The target is a DUF3848 domain-containing protein from Clostridia, possibly just one domain of it.

Target sequence: MEETIRKELYEKLENELASYKKELESLTAKEIIDKSYETVIKEEVIYLFYPESKEFDLDELKSLKNEKNSLDTLYQGWMDCDMNICELVEDSARDTVEDLARDFKEKQVKKKDKER

Starting minibinder: SLSPEEKAKLRRFLERIIEFAEELIDWARRKIEENAGDPKEVKEYELALSFFKFFKEISRAQLEAV

Co-folded model of the target and the binder:
């Protein structure tokens, strides 16, 4: 039954997330912080699989449910994509540093023009 | 440079990171209370709490820079 499969998959993902978070408790603070990216992605990705969601057909859901760790499979798929949050963070930092340098140069030019 | 859509995704991600940092801060505070009779354990969790607070501050600064 379609509703049963959707509900069972979501419950599996929730249990896998809970187990993952439990394992974090045994790590050092630095290790937990290093896993913050993975933690946030795992929390967000399961929402695509709410039982009410119709984003995926039953064959796709059955295939995902059959994975040993469905949540890890989803996370690995995210990490394999060409565009990810790590790239966005790097691009944002680069833009910020470039803007600061440009603003500093513009202030020096304006001071020089005024002093003439 | 980042498009408006990319900036929005980065903002949502950093907001979630800050929420996670707040959860870690709360968790460390609970552990300090739970282990109040063991000074060695309390010291370890106080150090962790300091790291989590710093992590939150760094993440907040990154969000402001977006």
């Amino acid at each position: 039954m379609e509703e049963t499969i959707r509900k069972e998959l979501y419950e599996k993902l929730e249990n896998e997330l809970a187990s993952y978070k439990k394992e974090l408790e045994s790590l050092t603070a630095k290790e937990i912080i290093d896993k913050s990216y993975e933690t946030v992605i795992k929390e967000e990705v399961i929402y695509l699989f709410y039982p009410e969601s119709k984003e995926f057909d039953l064959d796709e859901l059955k295939s995902l449910k059959n994975e040993k760790n469905s949540l890890d499979t989803l996370y690995q798929g995210w990490m394999d994509c060409d565009m990810n949050i790590c790239e966005l963070v790097e691009d944002s930092a680069r833009d910020t540093v470039e803007d600061l340098a440009r603003d500093f140069k513009e202030k020096q030019v304006k001071k020089k023009d005024k002093e003439r | 440079s980042l498009s408006p859509e990319e900036k929005a995704k980065l903002r949502r991600f950093l907001e979630r990171i800050i929420e996670f940092a707040e959860e870690l801060i709360d968790w460390a505070r609970r552990k300090i209370e739970e282990n109040a009779g063991d000074p060695k354990e309390v010291k370890e969790y106080e150090l962790a709490l300091s790291f989590f607070k710093f992590f939150k501050e760094i993440s907040r600064a990154q969000l402001e820079a977006v």

Every structure and every effect on binding described here is a computed prediction, and none has been measured.

## Mutant 1: Glu23Met

Under Glu23Met, the predicted affinity of this binder moves downward. The substitution replaces a negative charge on the first helix with a flexible hydrophobic side chain. Neither version docks in a trustworthy way, so no contacts can explain the drop. The starting design remains the running best.

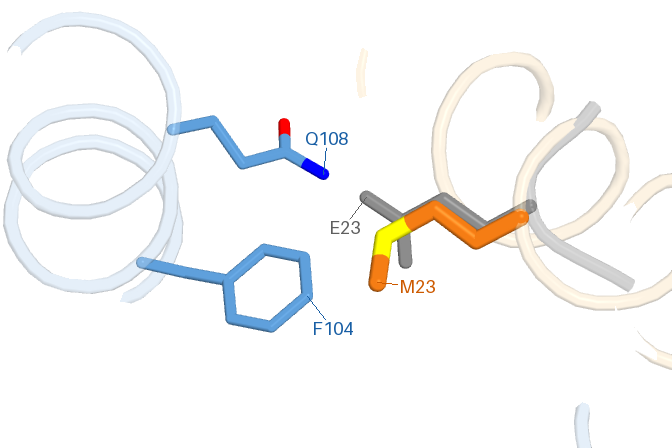
Glu23Met near target Phe104 and Gln108, with the old binder overlaid on the new pose (old side chain gray, new one orange, target residues blue). Only one of the repeated predictions is pictured each time, with dashes for its possible hydrogen bonds; some don't hold up in repeat predictions, and the text doesn't count them.

## Mutant 2: Glu6Leu, Arg16Gln, Phe20Leu, Ala48Asp

With Glu6Leu, Arg16Gln, Phe20Leu and Ala48Asp together, affinity will probably decrease. The first helix loses two charges and an aromatic ring, while the second gains an acid. The placement is still uncertain, and the four effects cannot be separated.

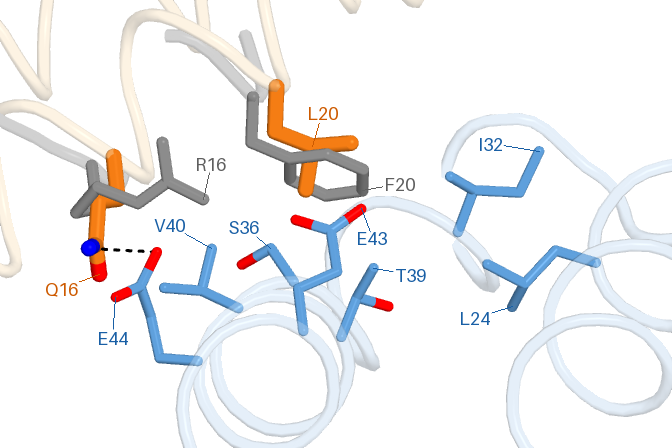
Phe20Leu and Arg16Gln with target Leu24, Ile32, Ser36, Thr39, Val40, Glu43 and Glu44.

## Mutant 3: Glu6Leu, Phe13Met, Phe20Lys, Trp27Phe

The combination of Glu6Leu, Phe13Met, Phe20Lys and Trp27Phe has an unfavorable predicted effect on binding. It removes or shrinks three aromatic side chains on the first helix. That could cost packing surface, but without a reliable complex this is only a guess.

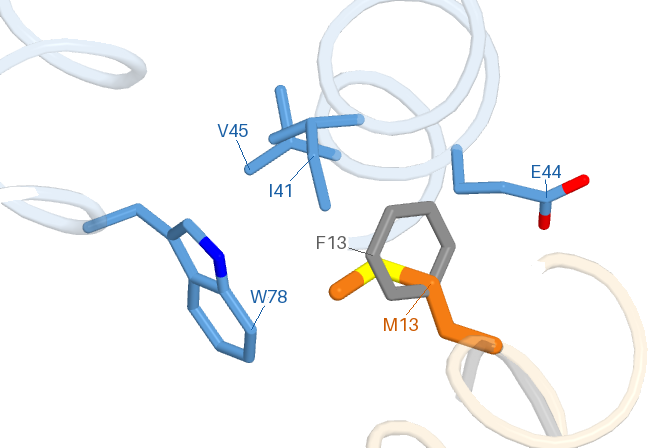
Phe13Met with target Ile41, Glu44, Val45 and Trp78, the old binder overlaid on the new pose.

## Mutant 4: Phe52Leu

With Phe52Leu, modelled binding comes out weaker than for the running best. This second-helix position stays hydrophobic but loses its ring. The binder again has no well-defined site, so the cause is unclear.

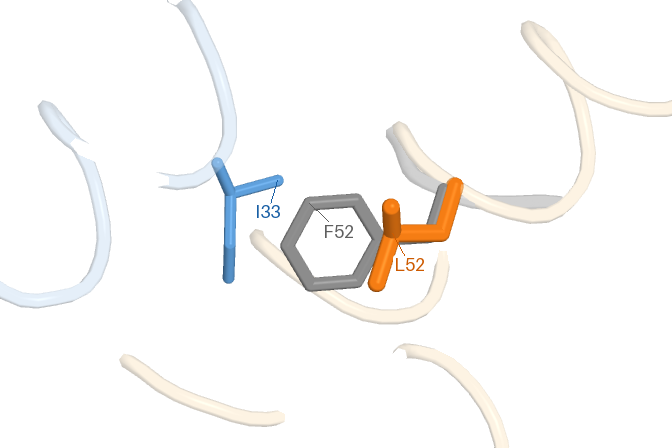
Phe52Leu beside target Ile33, the old binder overlaid on the new pose.

## Mutant 5: Leu24Trp

Under Leu24Trp, predicted affinity moves sharply upward, and this mutant becomes the running best. The binder now settles into a definite position, with its new first-helix tryptophan against target Leu24, Glu25 and Ile32.

An indole offers a much broader face than leucine, enough to cover two aliphatic side chains and reach a neighboring glutamate. That extra surface plausibly anchors the complex.

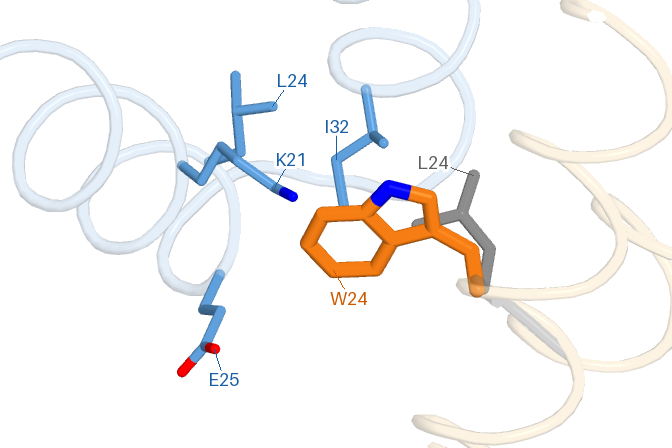
Leu24Trp with target Lys21, Leu24, Glu25 and Ile32.

## Mutant 6: Leu2Ile, Lys9Trp, Arg16Thr, Ala48Ile

When Leu2Ile, Lys9Trp, Arg16Thr and Ala48Ile are added, affinity is expected to fall steeply. The docking becomes uncertain again.

Binder Leu2, Lys9 and Ala48 only graze target Leu88, Ile85 and Ala29, respectively. Binder Arg16 does more, lying against target Val40 and Glu44 and forming salt bridges with Glu43 and Glu44. Threonine cannot replace those bridges, but added bulk at positions 9 and 48 could equally be responsible.

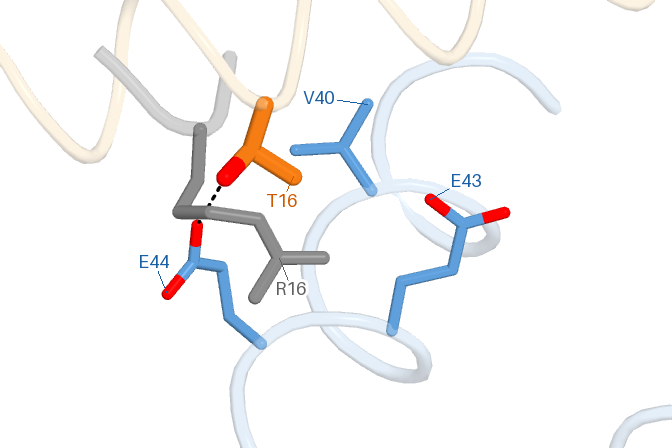
Arg16Thr with target Val40, Glu43 and Glu44.

## Mutant 7: Phe55Leu

For Phe55Leu, the computed effect on binding is strongly unfavorable. In the running best, Phe55 extends from the second helix onto target Ile33 and Ser36. With leucine there, the binder has no dependable placement, which suggests that the reach or flat shape of the ring matters.

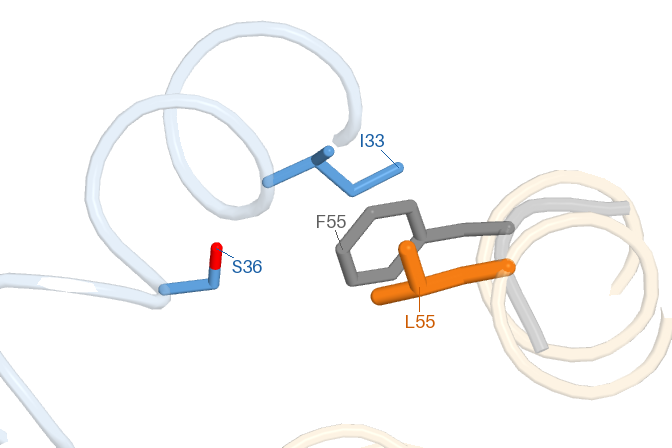
Phe55Leu with target Ile33 and Ser36, the mutant overlaid on the earlier design's pose.

## Mutant 8: Phe52Leu

With Phe52Leu, this time alongside Trp24, predicted binding comes out far weaker than for the running best. Binder Phe52 spans target Ala29, Ile32 and Ile33, whereas leucine keeps only Ile33. The smaller side chain seems to leave much of this hydrophobic patch uncovered.

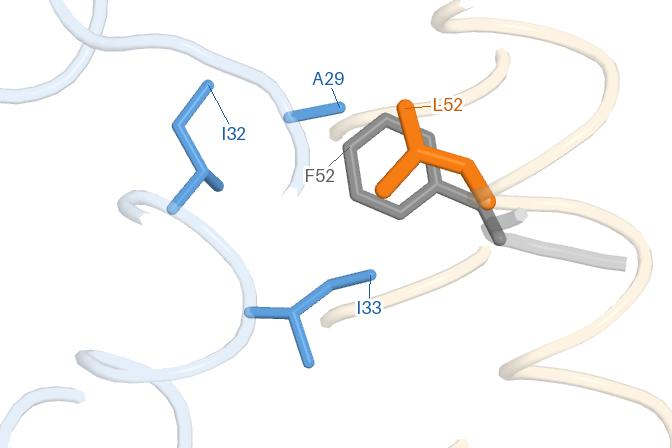
Phe52Leu with target Ala29, Ile32 and Ile33.

## Mutant 9: Phe51Asn

Under Phe51Asn, the modelled affinity moves upward, and the substitution joins Trp24 in the running best. Both side chains rest on target Ala29 from the second helix, so the contacts do not explain the gain. Perhaps a large hydrophobic ring has little to bury here, and a polar amide suits the edge of the interface.

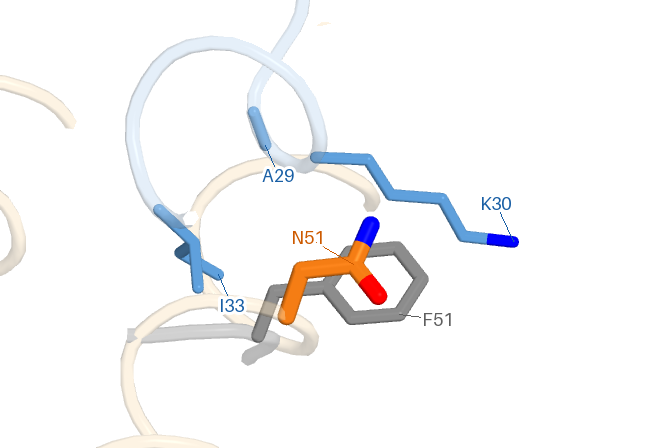
Phe51Asn with target Ala29, Lys30 and Ile33.

## Mutant 10: Leu10Ile, Ile17Val, Phe20Val, Trp24Lys

Given Leu10Ile, Ile17Val, Phe20Val and Trp24Lys, affinity will probably decrease a great deal. The complex loses its defined arrangement.

All four positions face the target from the first helix. Leu10 meets target Val89, Ile17 meets Ser36 and Val40, and Phe20 covers Ile32, Ser36 and Thr39. Giving up Trp24 is a reasonable suspect after mutant 5, but the two valines also remove packing surface.

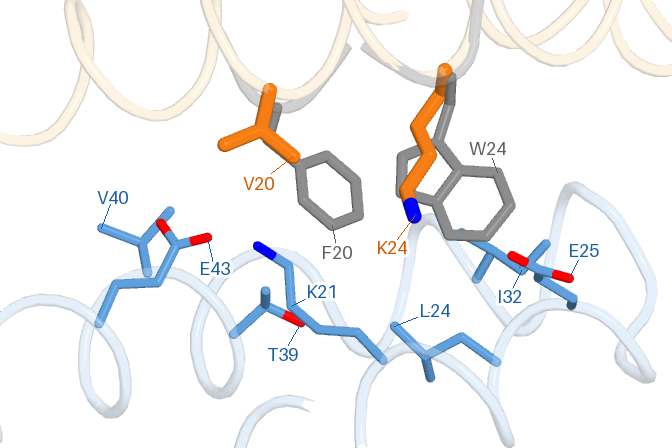
Phe20Val and Trp24Lys with target Lys21, Leu24, Glu25, Ile32, Thr39, Val40 and Glu43, the mutant overlaid on the earlier design's pose.

## Mutant 11: Phe55Ile

Phe55Ile is predicted to be strongly unfavorable for binding. The ring that lies on target Ile33 and Ser36 gives way to a shorter, beta-branched side chain, and the docking is no longer reliable. As with leucine, being hydrophobic does not appear to be enough.

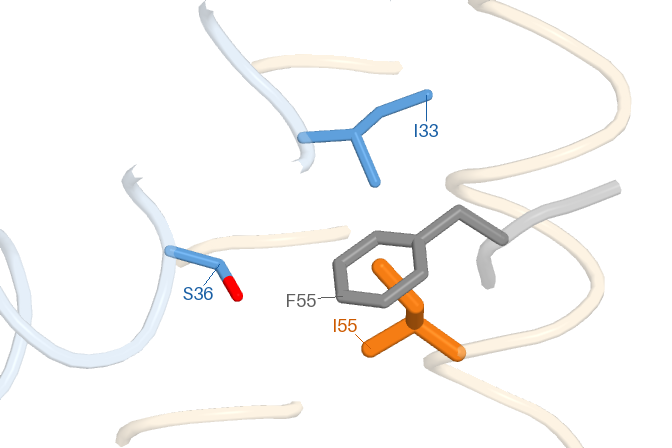
Phe55Ile with target Ile33 and Ser36.

## Mutant 12: Leu10His

With Leu10His, computed binding comes out about equal to the running best. Binder Leu10 sits against target Val89, while the more polar histidine only brushes it. That contact apparently contributes little, and leucine stays.

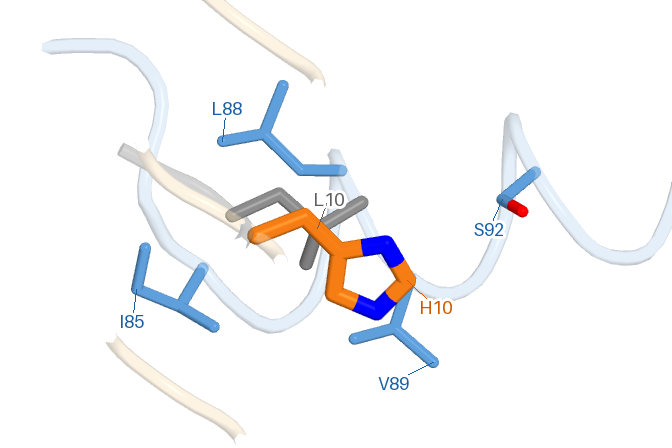
Leu10His with target Ile85, Leu88, Val89 and Ser92.

## Mutant 13: Trp27Gln

Under Trp27Gln, predicted affinity hardly moves, and the running best keeps its tryptophan. Trp27 lies one helical turn beyond Trp24 and leans on target Glu25, which glutamine scarcely reaches. An indole resting on a lone charged residue probably gains less than one covering hydrophobic side chains.

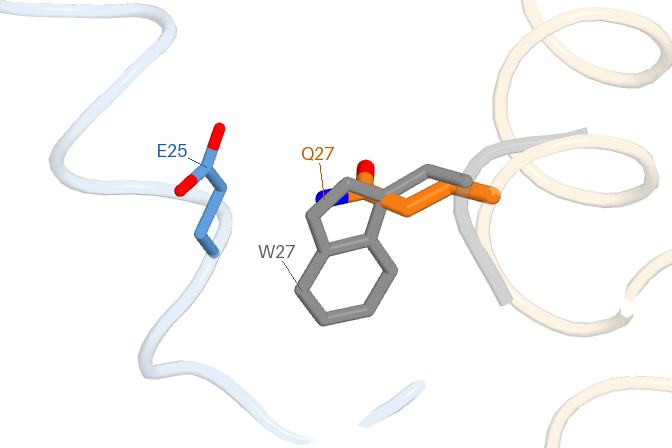
Trp27Gln beside target Glu25.

## Mutant 14: Arg16Ala

In the case of Arg16Ala, affinity will probably stay put. Alanine keeps the contact with target Val40 but loses both the packing and the salt bridge with Glu44. Surface salt bridges often yield little because water competes for both charges, and alanine suits a helix well.

Arg16 stays, though losing its charge now looks like a poor explanation for mutant 6.

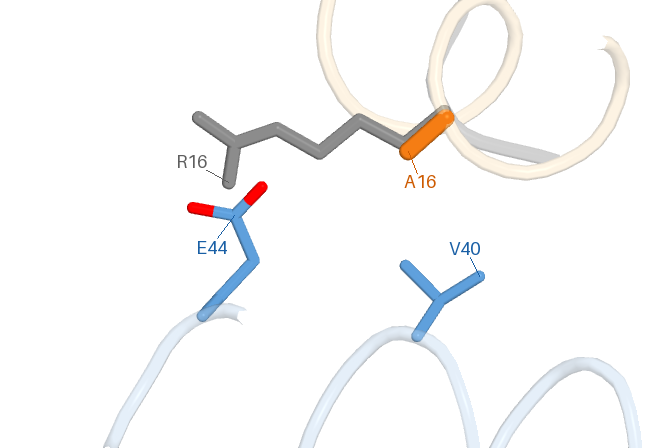
Arg16Ala with target Val40 and Glu44.

## Mutant 15: Leu10Thr, Phe20Tyr, Phe52Leu, Phe55Tyr

For Leu10Thr, Phe20Tyr, Phe52Leu and Phe55Tyr together, the modelled effect on binding is strongly unfavorable. This is despite several new contacts. Binder Tyr20 adds target Leu24 and a hydrogen bond to the Ile32 backbone, and Tyr55 hydrogen bonds to target Ser36. Binder Thr10 keeps target Val89, and Leu2 picks up Ser92.

Meanwhile, binder Leu52 loses target Ala29 and Ile32, Asn51 comes off Ala29, and Arg16 stops packing against Glu44. Phe52Leu is a large predicted loss alone in mutant 8, so it may account for this one too. The tyrosines cannot be judged separately.

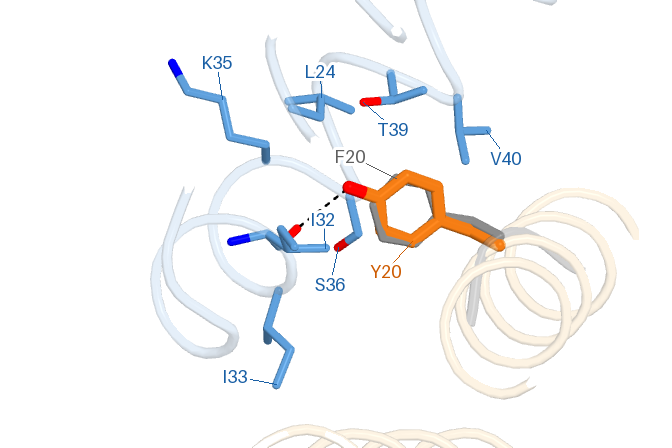
Phe20Tyr with target Leu24, Ile32, Ile33, Lys35, Ser36, Thr39 and Val40.

## Mutant 16: Phe55Leu

With Phe55Leu, now alongside Asn51, predicted binding comes out weaker than for the running best. This time the complex stays defined, and leucine retains target Ile33 while losing Ser36. That supports the idea that the ring is needed to span both.

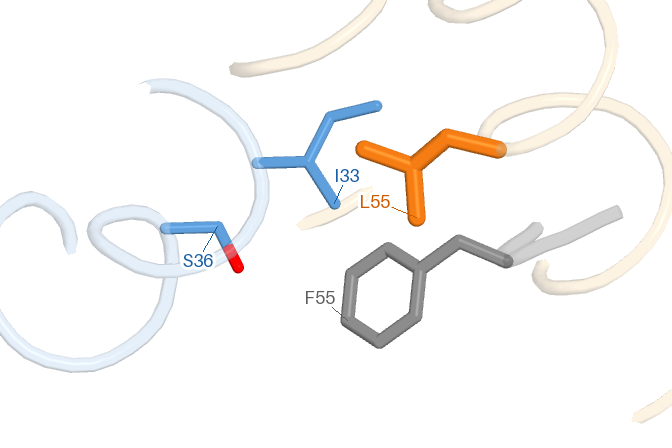
Phe55Leu with target Ile33 and Ser36.

## Mutant 17: Leu10Tyr, Arg16Met, Trp24Phe, Ala65His

Under Leu10Tyr, Arg16Met, Trp24Phe and Ala65His, computed affinity moves downward. Binder Tyr10 contacts target Ile85 instead of Val89. Met16 still lies on target Val40 and Glu44 but cannot form a salt bridge. Phe24 holds target Leu24 and Ile32 but lets go of Glu25, and position 65, late in the second helix, makes no consistent contact either way.

Since positions 10 and 16 tolerate other substitutions, the smaller ring at 24 is a plausible cause, though it is not tested alone.

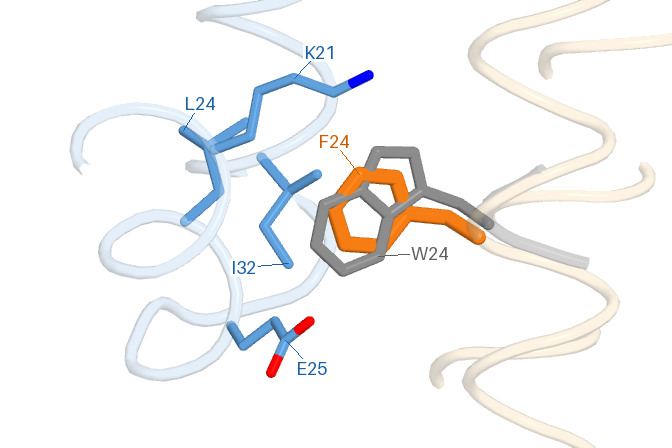
Trp24Phe with target Lys21, Leu24, Glu25 and Ile32.

## Mutant 18: Lys9Glu, Leu10Val, Ile17Leu, Asn51Gln

If Lys9Glu, Leu10Val, Ile17Leu and Asn51Gln are made together, affinity will probably increase. All four are carried into the running best.

Binder Leu17 keeps target Ser36 and trades Val40 for Tyr37, while Val10 adds target Leu88 to Val89. Glu9 lightly touches target Leu88 as well as Ile85, and Gln51 stays on Ala29. The unchanged binder Phe13 also gains target Ile41. The first helix may be seating more snugly, but no single substitution can take the credit.

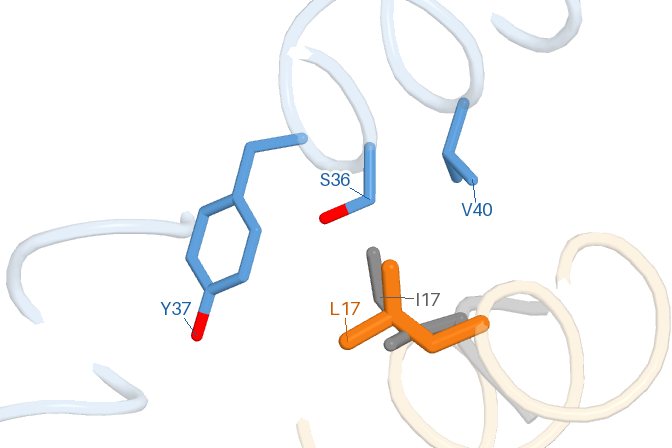
Ile17Leu with target Ser36, Tyr37 and Val40.

## Mutant 19: Val10Leu

Val10Leu has essentially no predicted effect on binding, so valine stays. Leucine keeps target Val89 but loses Leu88, and binder Phe13 loses target Ile41. Those two contacts therefore seem unlikely to explain the gain in mutant 18.

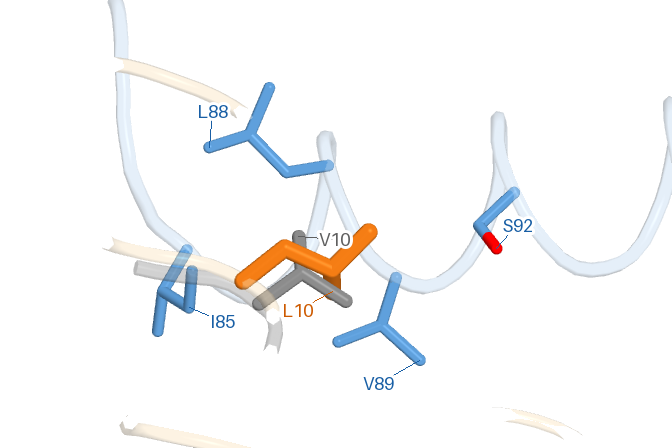
Val10Leu with target Ile85, Leu88, Val89 and Ser92.

## What the predictions favor

The overall best is mutant 18, which differs from the start by Lys9Glu, Leu10Val, Ile17Leu, Leu24Trp and Phe51Gln. It has a confidently modelled interface and is predicted to bind far better than the starting design.

Final sequence: SLSPEEKAEVRRFLERLIEFAEEWIDWARRKIEENAGDPKEVKEYELALSQFKFFKEISRAQLEAV

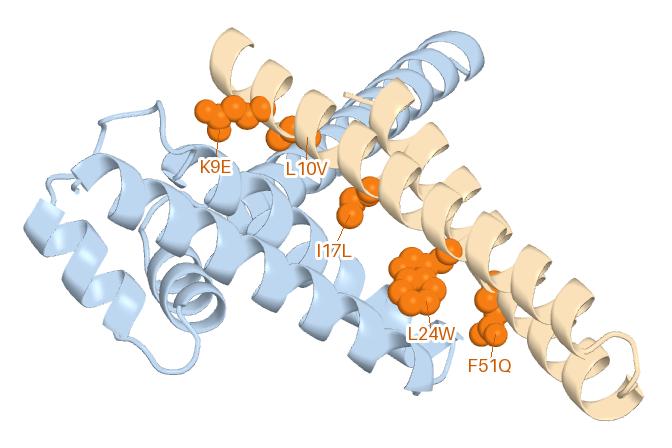
The whole final complex, with the target pale blue, the binder pale orange and the side chains that differ from the start as orange spheres.

Above all, the predictions favor broad aromatic side chains around target Ile32 and Ile33. Binder Trp24 covers target Leu24, Glu25 and Ile32, Phe52 spans Ala29, Ile32 and Ile33, and Phe55 bridges Ile33 and Ser36. Each is supported by single substitutions.

The first helix extends this hydrophobic face, with Phe20 on target Ile32, Ser36 and Thr39, Leu17 on Ser36 and Tyr37, and Phe13 among Tyr37, Val40, Ile41, Ile85 and Val89. These look worth keeping, although none is tested alone.

The edges are more forgiving. Binder position 51 does better with a polar amide than with phenylalanine, position 10 accepts leucine, valine or histidine, and Trp27 can become glutamine. Binder Arg12 and Arg16 pair with target Glu44, and Arg16 also with Glu43, yet alanine at 16 costs nothing apparent. Binder Glu23 sits near the like charge of target Glu43, but is never varied in a well-defined complex.

The predictions argue against smaller aliphatic side chains at binder positions 24, 52 and 55, and against counting on extra hydrogen bonds to make up for lost aromatic packing.